The target is UPF0102 protein KJ742_01485 from a Patescibacteria bacterium, possibly one domain of it: MKKEIGKKGEEMAIDYLKKNGYEILDTNYQKREGEIDLIAYDPVSDEIVFIEVKTRRSQAYGYPEEAVDQDKVEKIMTVGRTWLEEKDKVDVFWRIDIIAIELNYTPPKIEQFKNITT

The starting design is a 63-residue minibinder: LSAEQQIELAVQASAKAEAEKIVDVAKEKLGLSDEQLQKLRHKLQRAFLRAARKAVKEFMESQ

Computed backbone of the complex, before any changes:
């Protein structure tokens, strides 16, 4: 099922982030205007990271870097601002990353594409 | 992206750039360790970011 694959992908992304020193702050943050799959803190850069997780089982598509279209970026920025306001984060940097997971590898291939707004 | 979103991205980029200028001078003149420089960098980055966001917000609200 697509839901089961996506949930497994998010669990893998959380584990990947923790192993790489990130702190997980929120998961599946939803508002009417959109949603953010994961929100984490990167202590090396001192940034809040809004993360889109893309999971697939097949390499047949072969697309580059899991590009996120501009509409999705706008929604993540809008919803992310709401999250920052709720947490009273007025002096924190943020960025948007993609974590792409390819399940057809053993072990699954995980790539992080940092700061996709630049 | 909306104009406000583009301005926010520019604010973040500018705050990082200005902080780095000061960090570079501090590294050369004070001989700080990498750990001390990173603490200084984060402190400056947050200070510049807060000031710039406040200035932009106040200007936009006055229009």

The site on the target includes a helical face (E74, M77, T78, R81), a loop (V90 to F93) and the strand residues D46 and W94. The binder's first helix lies along target M77, W94 and F93, while its second faces D46 and the loop.

All structures and binding outcomes here are predictions, with no experimental affinity data behind them. Mutations are always in the binder, and each variant is compared with the parent sequence, the best design up to that point.

## Variant 1: L9→N + R50→Q

Swap in L9→N + R50→Q and the binder is predicted to end up weaker. Binder L9, on the first helix, rests against target M77, W94 and T117, whereas the polar asparagine only grazes T117 and T118. On the second helix, neutral Q50 stays near target D91 but cannot keep arginine's salt bridge. Binder L1 also loses its contacts, and a new salt bridge from binder K57 to target E85 apparently does not compensate.

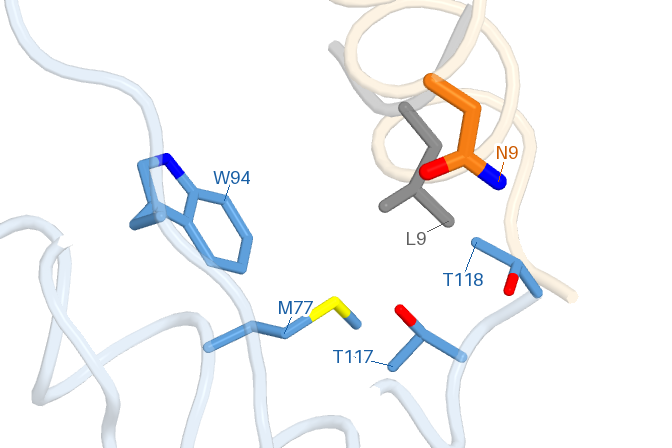
L9→N near target M77, W94, T117 and T118, with the old side chain gray, the new one orange and target residues blue. These views use one predicted model apiece and draw its polar contacts as dashes; only those that persist from model to model count as bonds in the text.

## Variant 2: Q12→L + A15→F + Q45→Y

Per the model, binding after Q12→L + A15→F + Q45→Y moves sharply downward. In the parent sequence all three positions touch target F93, and Q12 also hydrogen-bonds to the backbone of target W94. The variant cannot be placed reliably, so its contacts are unknown. Leucine cannot make that side-chain hydrogen bond, and the added rings may crowd F93.

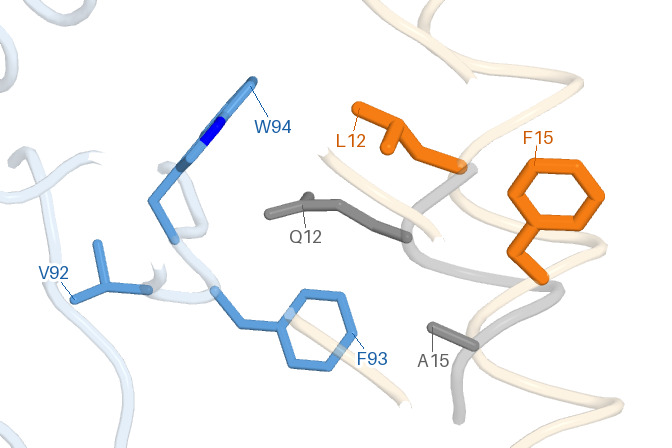
Q12→L and A15→F beside target V92, F93 and W94.

## Variant 3: E8→M + Q45→N + R50→Q

With E8→M + Q45→N + R50→Q, the modelled binder underperforms the parent sequence. Binder E8 lies against target W94 and hydrogen-bonds to it, but methionine finds no lasting contact. N45 keeps target F93 and adds a hydrogen bond to target D46, while Q50 again gives up the D91 salt bridge. Binder Q5 also loses its hydrogen bonds to the target helix, so several polar losses probably share the blame.

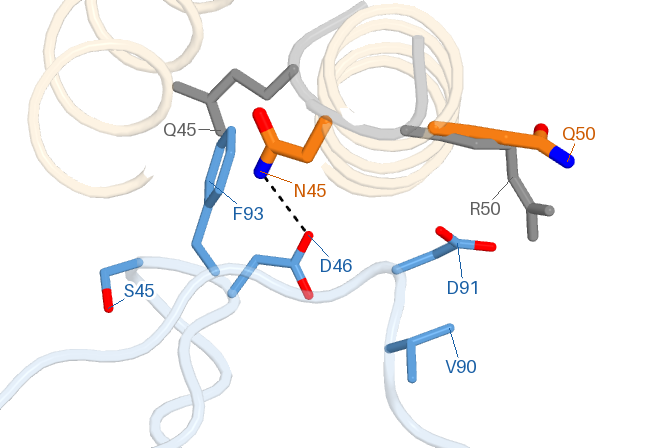
Q45→N and R50→Q with target S45, D46, V90, D91 and F93.

## Variant 4: L1→I + L9→F

When you put L1→I + L9→F into the binder, predicted affinity falls steeply. At the binder's N-terminus, isoleucine keeps the backbone hydrogen bond to target E74 but loses leucine's packing against E74 and M77. F9 touches the same residues as L9, yet binder Q5 no longer hydrogen-bonds to target E74 and T78. The new shapes may shift this end of the helix.

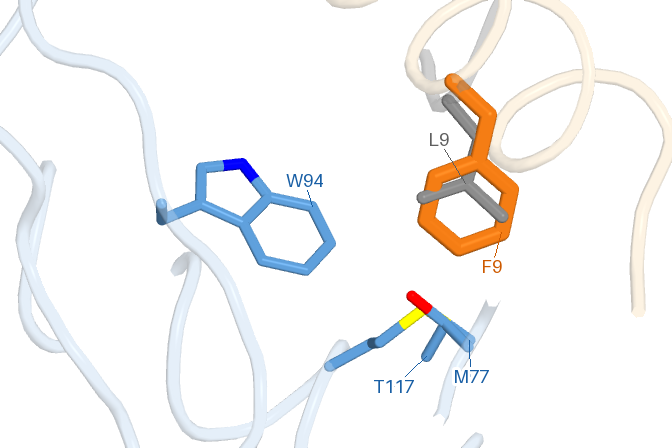
L9→F among target M77, W94 and T117.

## Variant 5: L1→S + K16→L + Q45→I

Versus the parent sequence, L1→S + K16→L + Q45→I is predicted to bind far worse. The small S1 lets go of target E74 and M77. On the first helix, L16 forfeits lysine's salt bridge with target E47 and only brushes F93. I45 still meets target F93, but binder A15 no longer does. Thinner coverage of both M77 and F93 is a plausible cause.

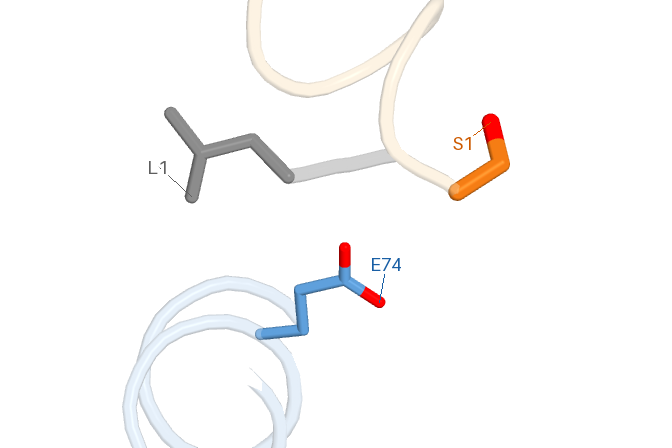
L1→S near target E74, with the old binder superimposed on the new pose.

## Variant 6: L1→I + E8→R + L49→R

According to the structural model, L1→I + E8→R + L49→R greatly decreases binding. No dependable arrangement of the complex emerges, so we can reason only from the old contacts. Binder L49, on the second helix, nestles against target D91, V92 and F93, a largely nonpolar spot that may reject a long, charged arginine. R8 reverses the charge beside target W94, and I1 may again pack poorly.

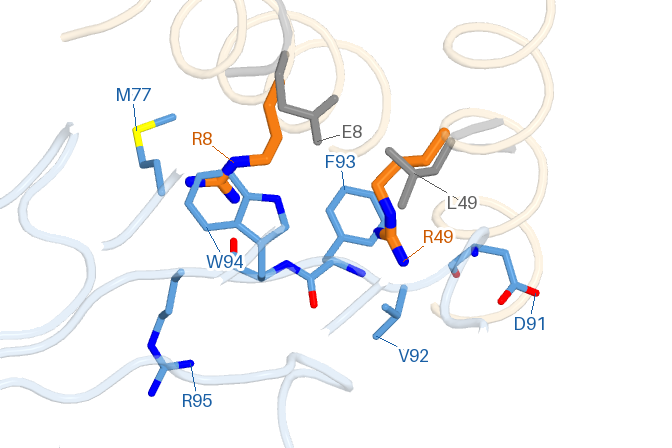
L49→R and E8→R superimposed on the earlier design's pose, with target M77, D91, V92, F93, W94 and R95.

## Variant 7: L1→M + R46→K

Swap in L1→M + R46→K and the binder is predicted to end up stronger. M1 keeps leucine's contacts with target E74 and M77, and its flexible, unbranched chain may fit them more easily. On the second helix, binder K46 preserves the salt bridges to target D46 and D91, and adds a hydrogen bond to the D91 backbone. Either mutation could supply the gain, and both are carried into the new parent sequence.

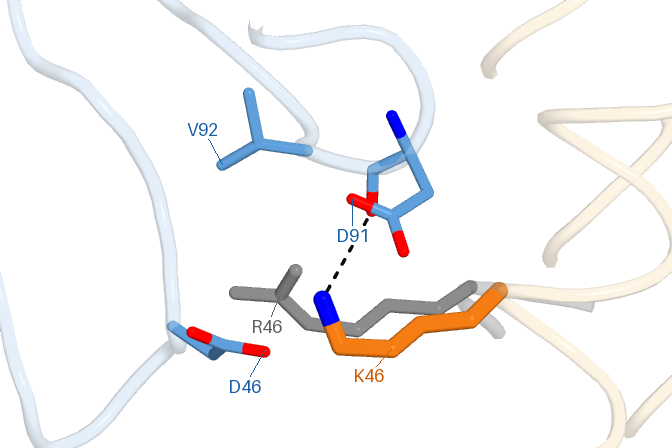
Binder R46→K beside target D46, D91 and V92.

## Variant 8: Q5→Y + A47→K

Per the model, binding after Q5→Y + A47→K moves downward. Binder Q5, early in the first helix, hydrogen-bonds to target T78 and the backbone of E74. Tyrosine spreads over target M77, T78 and R81 and still bonds to T78, but loses the E74 link. Binder position 47 has no lasting target contact in either form, so suspicion falls on the tyrosine despite its broader reach.

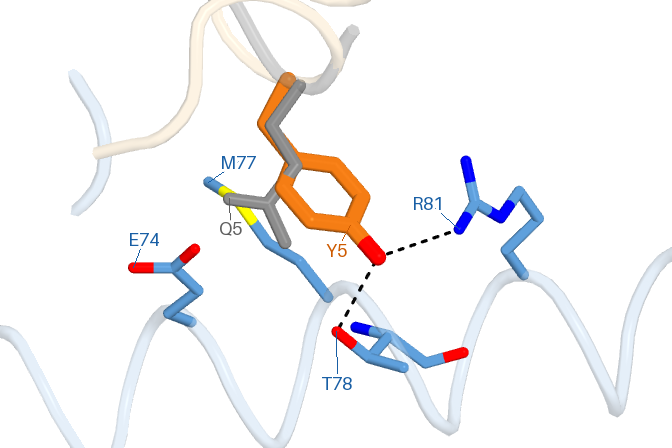
Q5→Y against target E74, M77, T78 and R81.

## Variant 9: Q5→Y + Q12→M

With Q5→Y + Q12→M, the modelled binder underperforms the parent sequence. Y5 again reaches target R81 and gives up the E74 backbone. M12 covers target F93 and W94 as glutamine does, but has no amide to bond with the W94 backbone. Binder K46 also loses its hydrogen bond to the target D91 backbone. Nonpolar contact seems a poor substitute for these bonds.

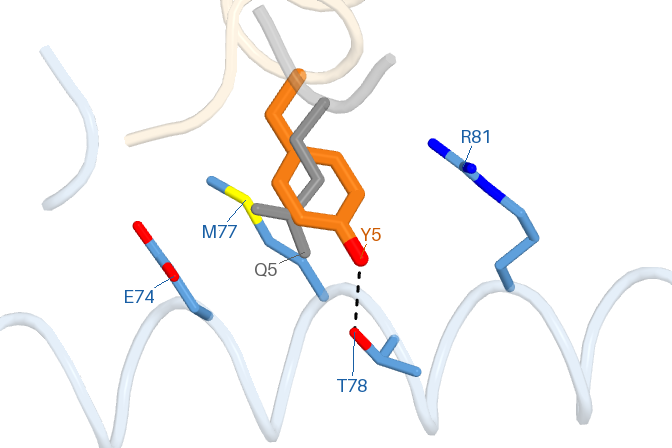
Q5→Y with target E74, M77, T78 and R81.

## Variant 10: Q5→Y + H42→R

When you put Q5→Y + H42→R into the binder, predicted affinity falls. On the second helix, R42 turns histidine's hydrogen bond with target D46 into a salt bridge, and Y5 bonds to target T78 and R81. These gains may be outweighed by the losses: position 5 leaves target E74, binder L9 leaves target M77, and binder K46 releases the D91 backbone.

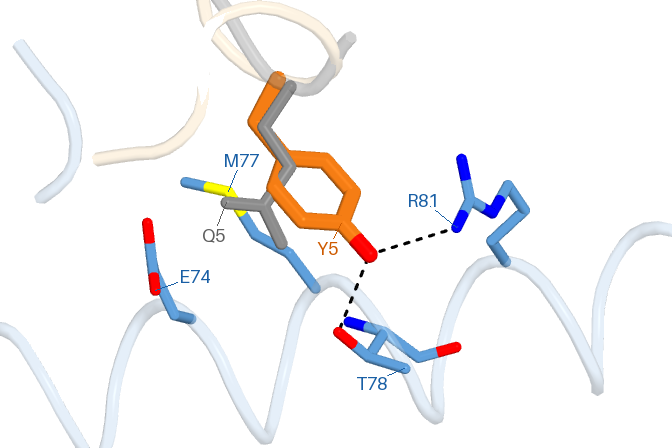
Q5→Y alongside target E74, M77, T78 and R81.

## Variant 11: Q5→Y + Q12→M + E28→D

Versus the parent sequence, Q5→Y + Q12→M + E28→D is predicted to bind worse. As in variant 9, Y5 and M12 stay against the target but lose the hydrogen bonds to its E74 and W94 backbone. Binder position 28, further along the first helix, has no stable target contact, and shortening it brings no evident rescue.

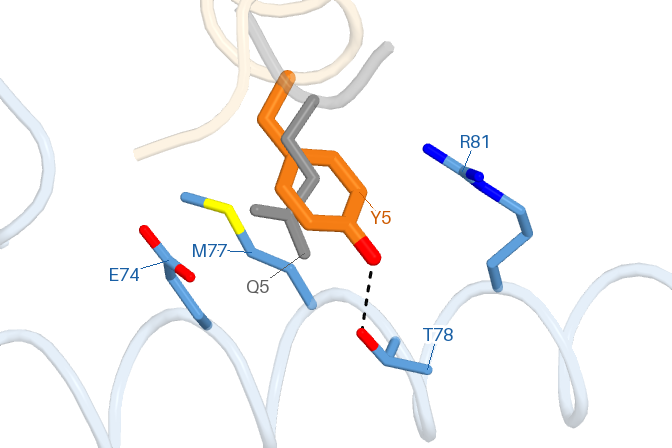
Q5→Y next to target E74, M77, T78 and R81.

## Variant 12: M1→L + E8→D

According to the structural model, M1→L + E8→D greatly decreases binding. L1 restores the starting residue and keeps the contacts with target E74 and M77. D8 still hydrogen-bonds to target W94 but, being a carbon shorter than glutamate, no longer lies against it. Length as well as charge may therefore matter at position 8, though the return to leucine could contribute too.

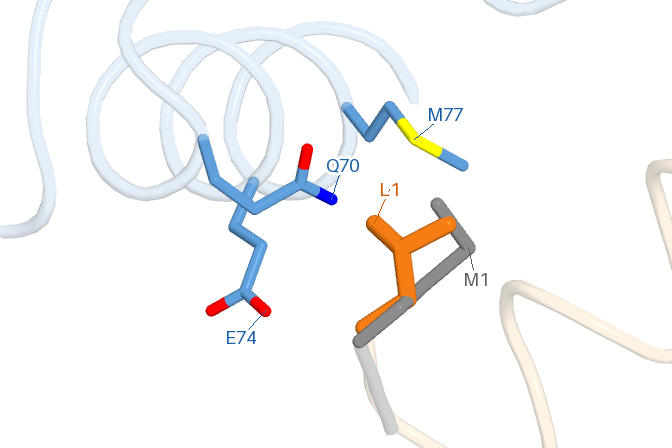
M1→L near target Q70, E74 and M77.

## Variant 13: A13→Q + H42→R + R50→K

Swap in A13→Q + H42→R + R50→K and the binder is predicted to bind about as well as the parent sequence, which stays in place. Q13, like alanine, makes no lasting target contact. R42 touches target D46 without histidine's hydrogen bond, and K50 rests against target V90 and D91 without arginine's salt bridge. Those bonds seem dispensable here, perhaps because positive charge remains near the target's acids.

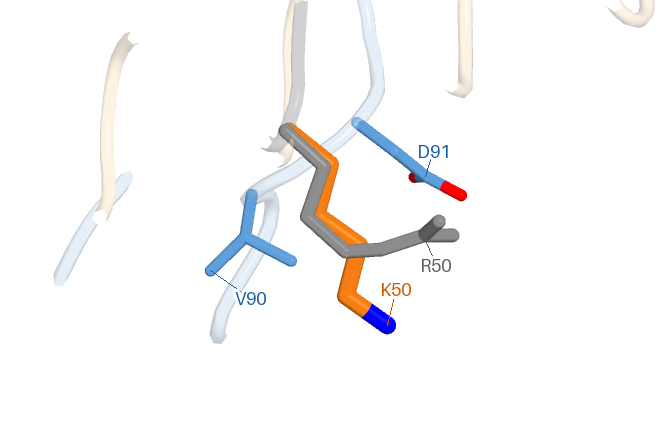
R50→K beside target V90 and D91.

## Variant 14: E8→L + R53→Y

Per the model, binding after E8→L + R53→Y moves sharply downward. L8 leaves target W94 for R81. Binder R53, late in the second helix, hydrogen-bonds to the backbone of target V90 and V92, whereas tyrosine only skims D91. Arginine's long reach and multiple donors suit exposed backbone carbonyls, so its loss may loosen the loop contact; binder K46 also loses the D91 backbone. The costs of the two mutations cannot be separated.

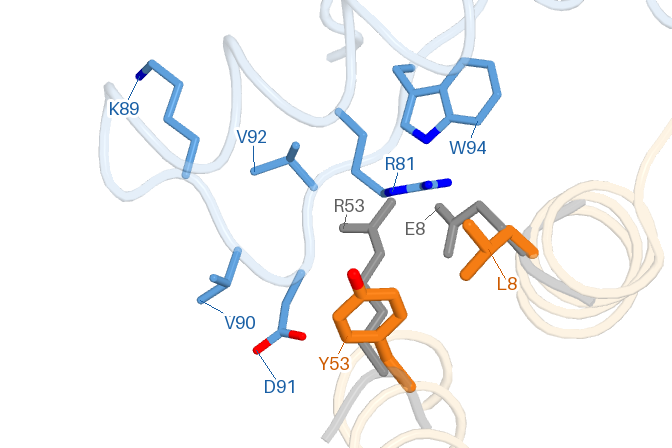
R53→Y and E8→L with target R81, K89, V90, D91, V92 and W94.

## Variant 15: Q5→Y + H42→R + A47→K

With Q5→Y + H42→R + A47→K, the modelled binder underperforms the parent sequence. Y5 touches target E74, M77 and R81 and bonds to T78, but still lacks glutamine's bond to the E74 backbone. R42 now bonds to the backbone of target P43 and V44, binder K47 stays out of contact, and binder K46 releases the target D91 backbone. Tyrosine is again the likeliest liability.

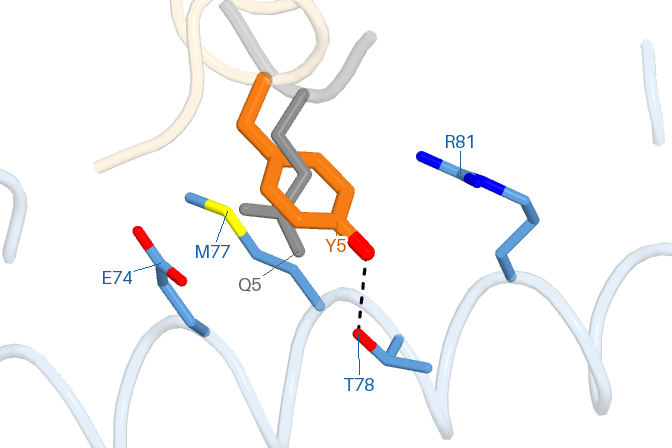
Q5→Y facing target E74, M77, T78 and R81.

## Variant 16: K16→G + R53→F

When you put K16→G + R53→F into the binder, predicted affinity falls steeply. The model finds no convincing way to dock this variant. Glycine removes the side chain that reaches target E47 and F93, and it tends to destabilize helices. Phenylalanine cannot donate arginine's hydrogen bonds to target V90 and V92. Either change could undermine the complex.

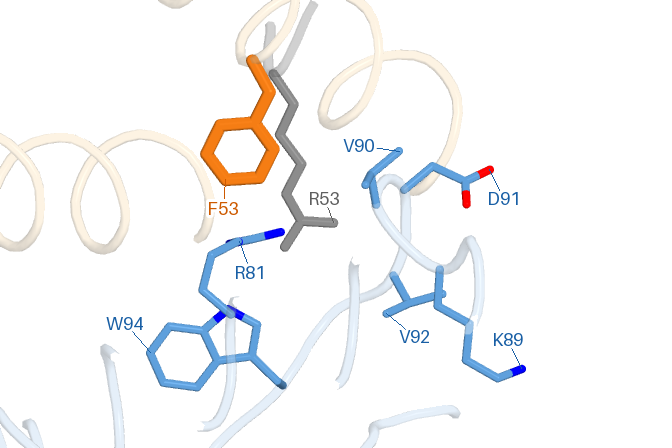
R53→F with target R81, K89, V90, D91, V92 and W94.

## Variant 17: Q5→Y + A13→Q + H42→R

Versus the parent sequence, Q5→Y + A13→Q + H42→R is predicted to bind worse. Y5 retains only target M77, R42 hardly reaches target D46, and Q13 makes no lasting contact. Binder M1 loses its bond to E74, L9 leaves M77, and binder K46 loses its salt bridge to target D46. Because Q13 and R42 are tolerated in variant 13, tyrosine is the probable cause.

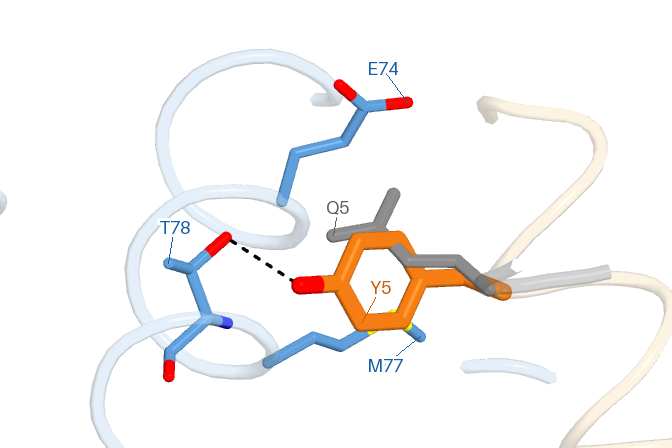
Q5→Y near target E74, M77 and T78.

## Variant 18: E18→I + H42→R + A51→V

According to the structural model, E18→I + H42→R + A51→V increases binding, and all three mutations enter the parent sequence. The contacts do not explain this. Binder positions 18 and 51 have no stable target contact before or after, and R42 only grazes target D46. Binder K16 even loses its salt bridge to target E47, and binder K46 its bond to the D91 backbone. The nonpolar I18 and V51 might steady the binder's helices, but that is conjecture.

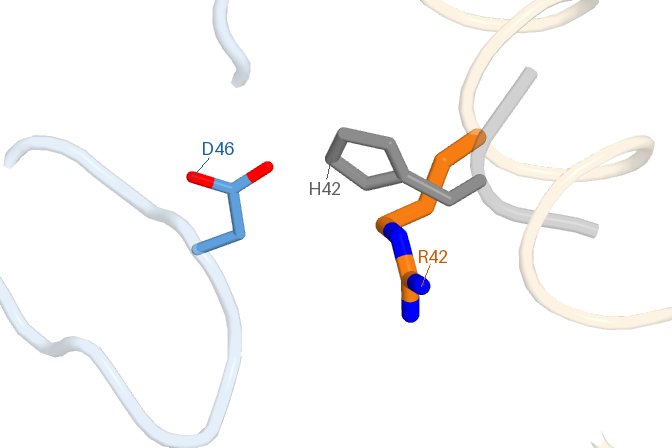
H42→R beside target D46.

## Variant 19: L9→E + Q12→N + R53→L

Swap in L9→E + Q12→N + R53→L and the binder is predicted to end up much weaker. Its placement is too uncertain to give contacts. Glutamate puts a charge where L9 meets target M77 and W94, asparagine may be too short to reach the W94 backbone, and leucine cannot replace R53's hydrogen bonds to the target loop.

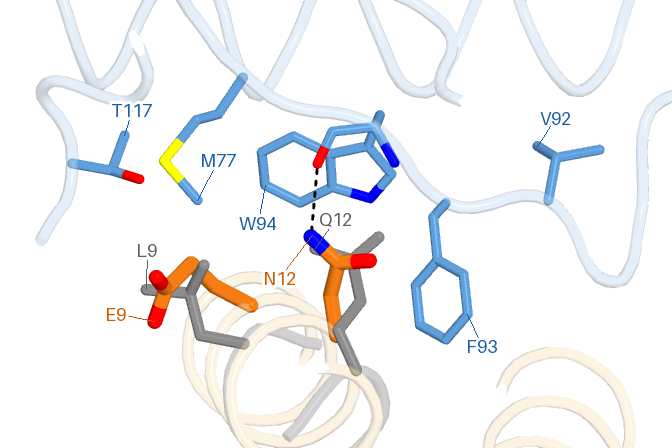
Q12→N and L9→E with target M77, V92, F93, W94 and T117.

## What the predictions favor

The best design overall is variant 18: MSAEQQIELAVQASAKAIAEKIVDVAKEKLGLSDEQLQKLRRKLQKAFLRVARKAVKEFMESQ

It carries L1→M + E18→I + H42→R + R46→K + A51→V and is predicted to bind far better than the starting design. Its confidently modelled interface also includes a salt bridge from binder E4 to target R81.

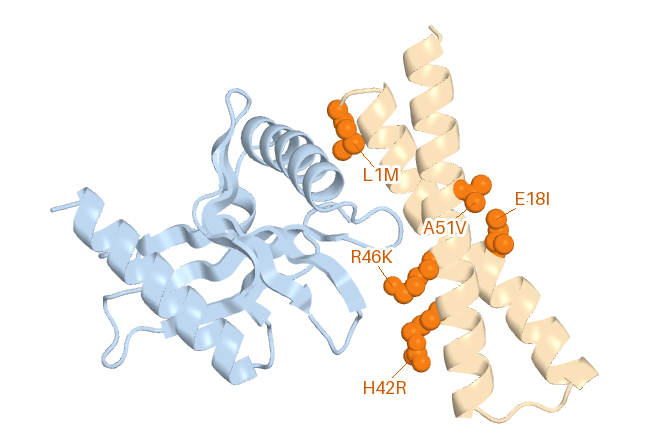
The final complex, with the target pale blue, the binder pale orange and side chains that differ from the start as orange spheres.

Mutations always come in groups here, so preferences at single positions are inferences. Against target M77 and W94, the predictions favor moderately sized nonpolar side chains: methionine at binder position 1 and leucine at 9. Around target F93, they favor keeping binder A15, K16, Q45 and L49.

Polar side chains of the right length complete the interface. Binder Q5 bonds to target T78 and the E74 backbone, E8 and Q12 engage W94, and R53 holds the backbone of V90 and V92. Facing target D46 and D91, the predictions favor positive charge, with lysine at binder position 46 and arginine, or possibly lysine, at 50.

The changes to avoid, on these predictions, are tyrosine at binder position 5, polar or charged residues at 9 and 49, added rings around target F93, and replacement of E8, Q12 or R53.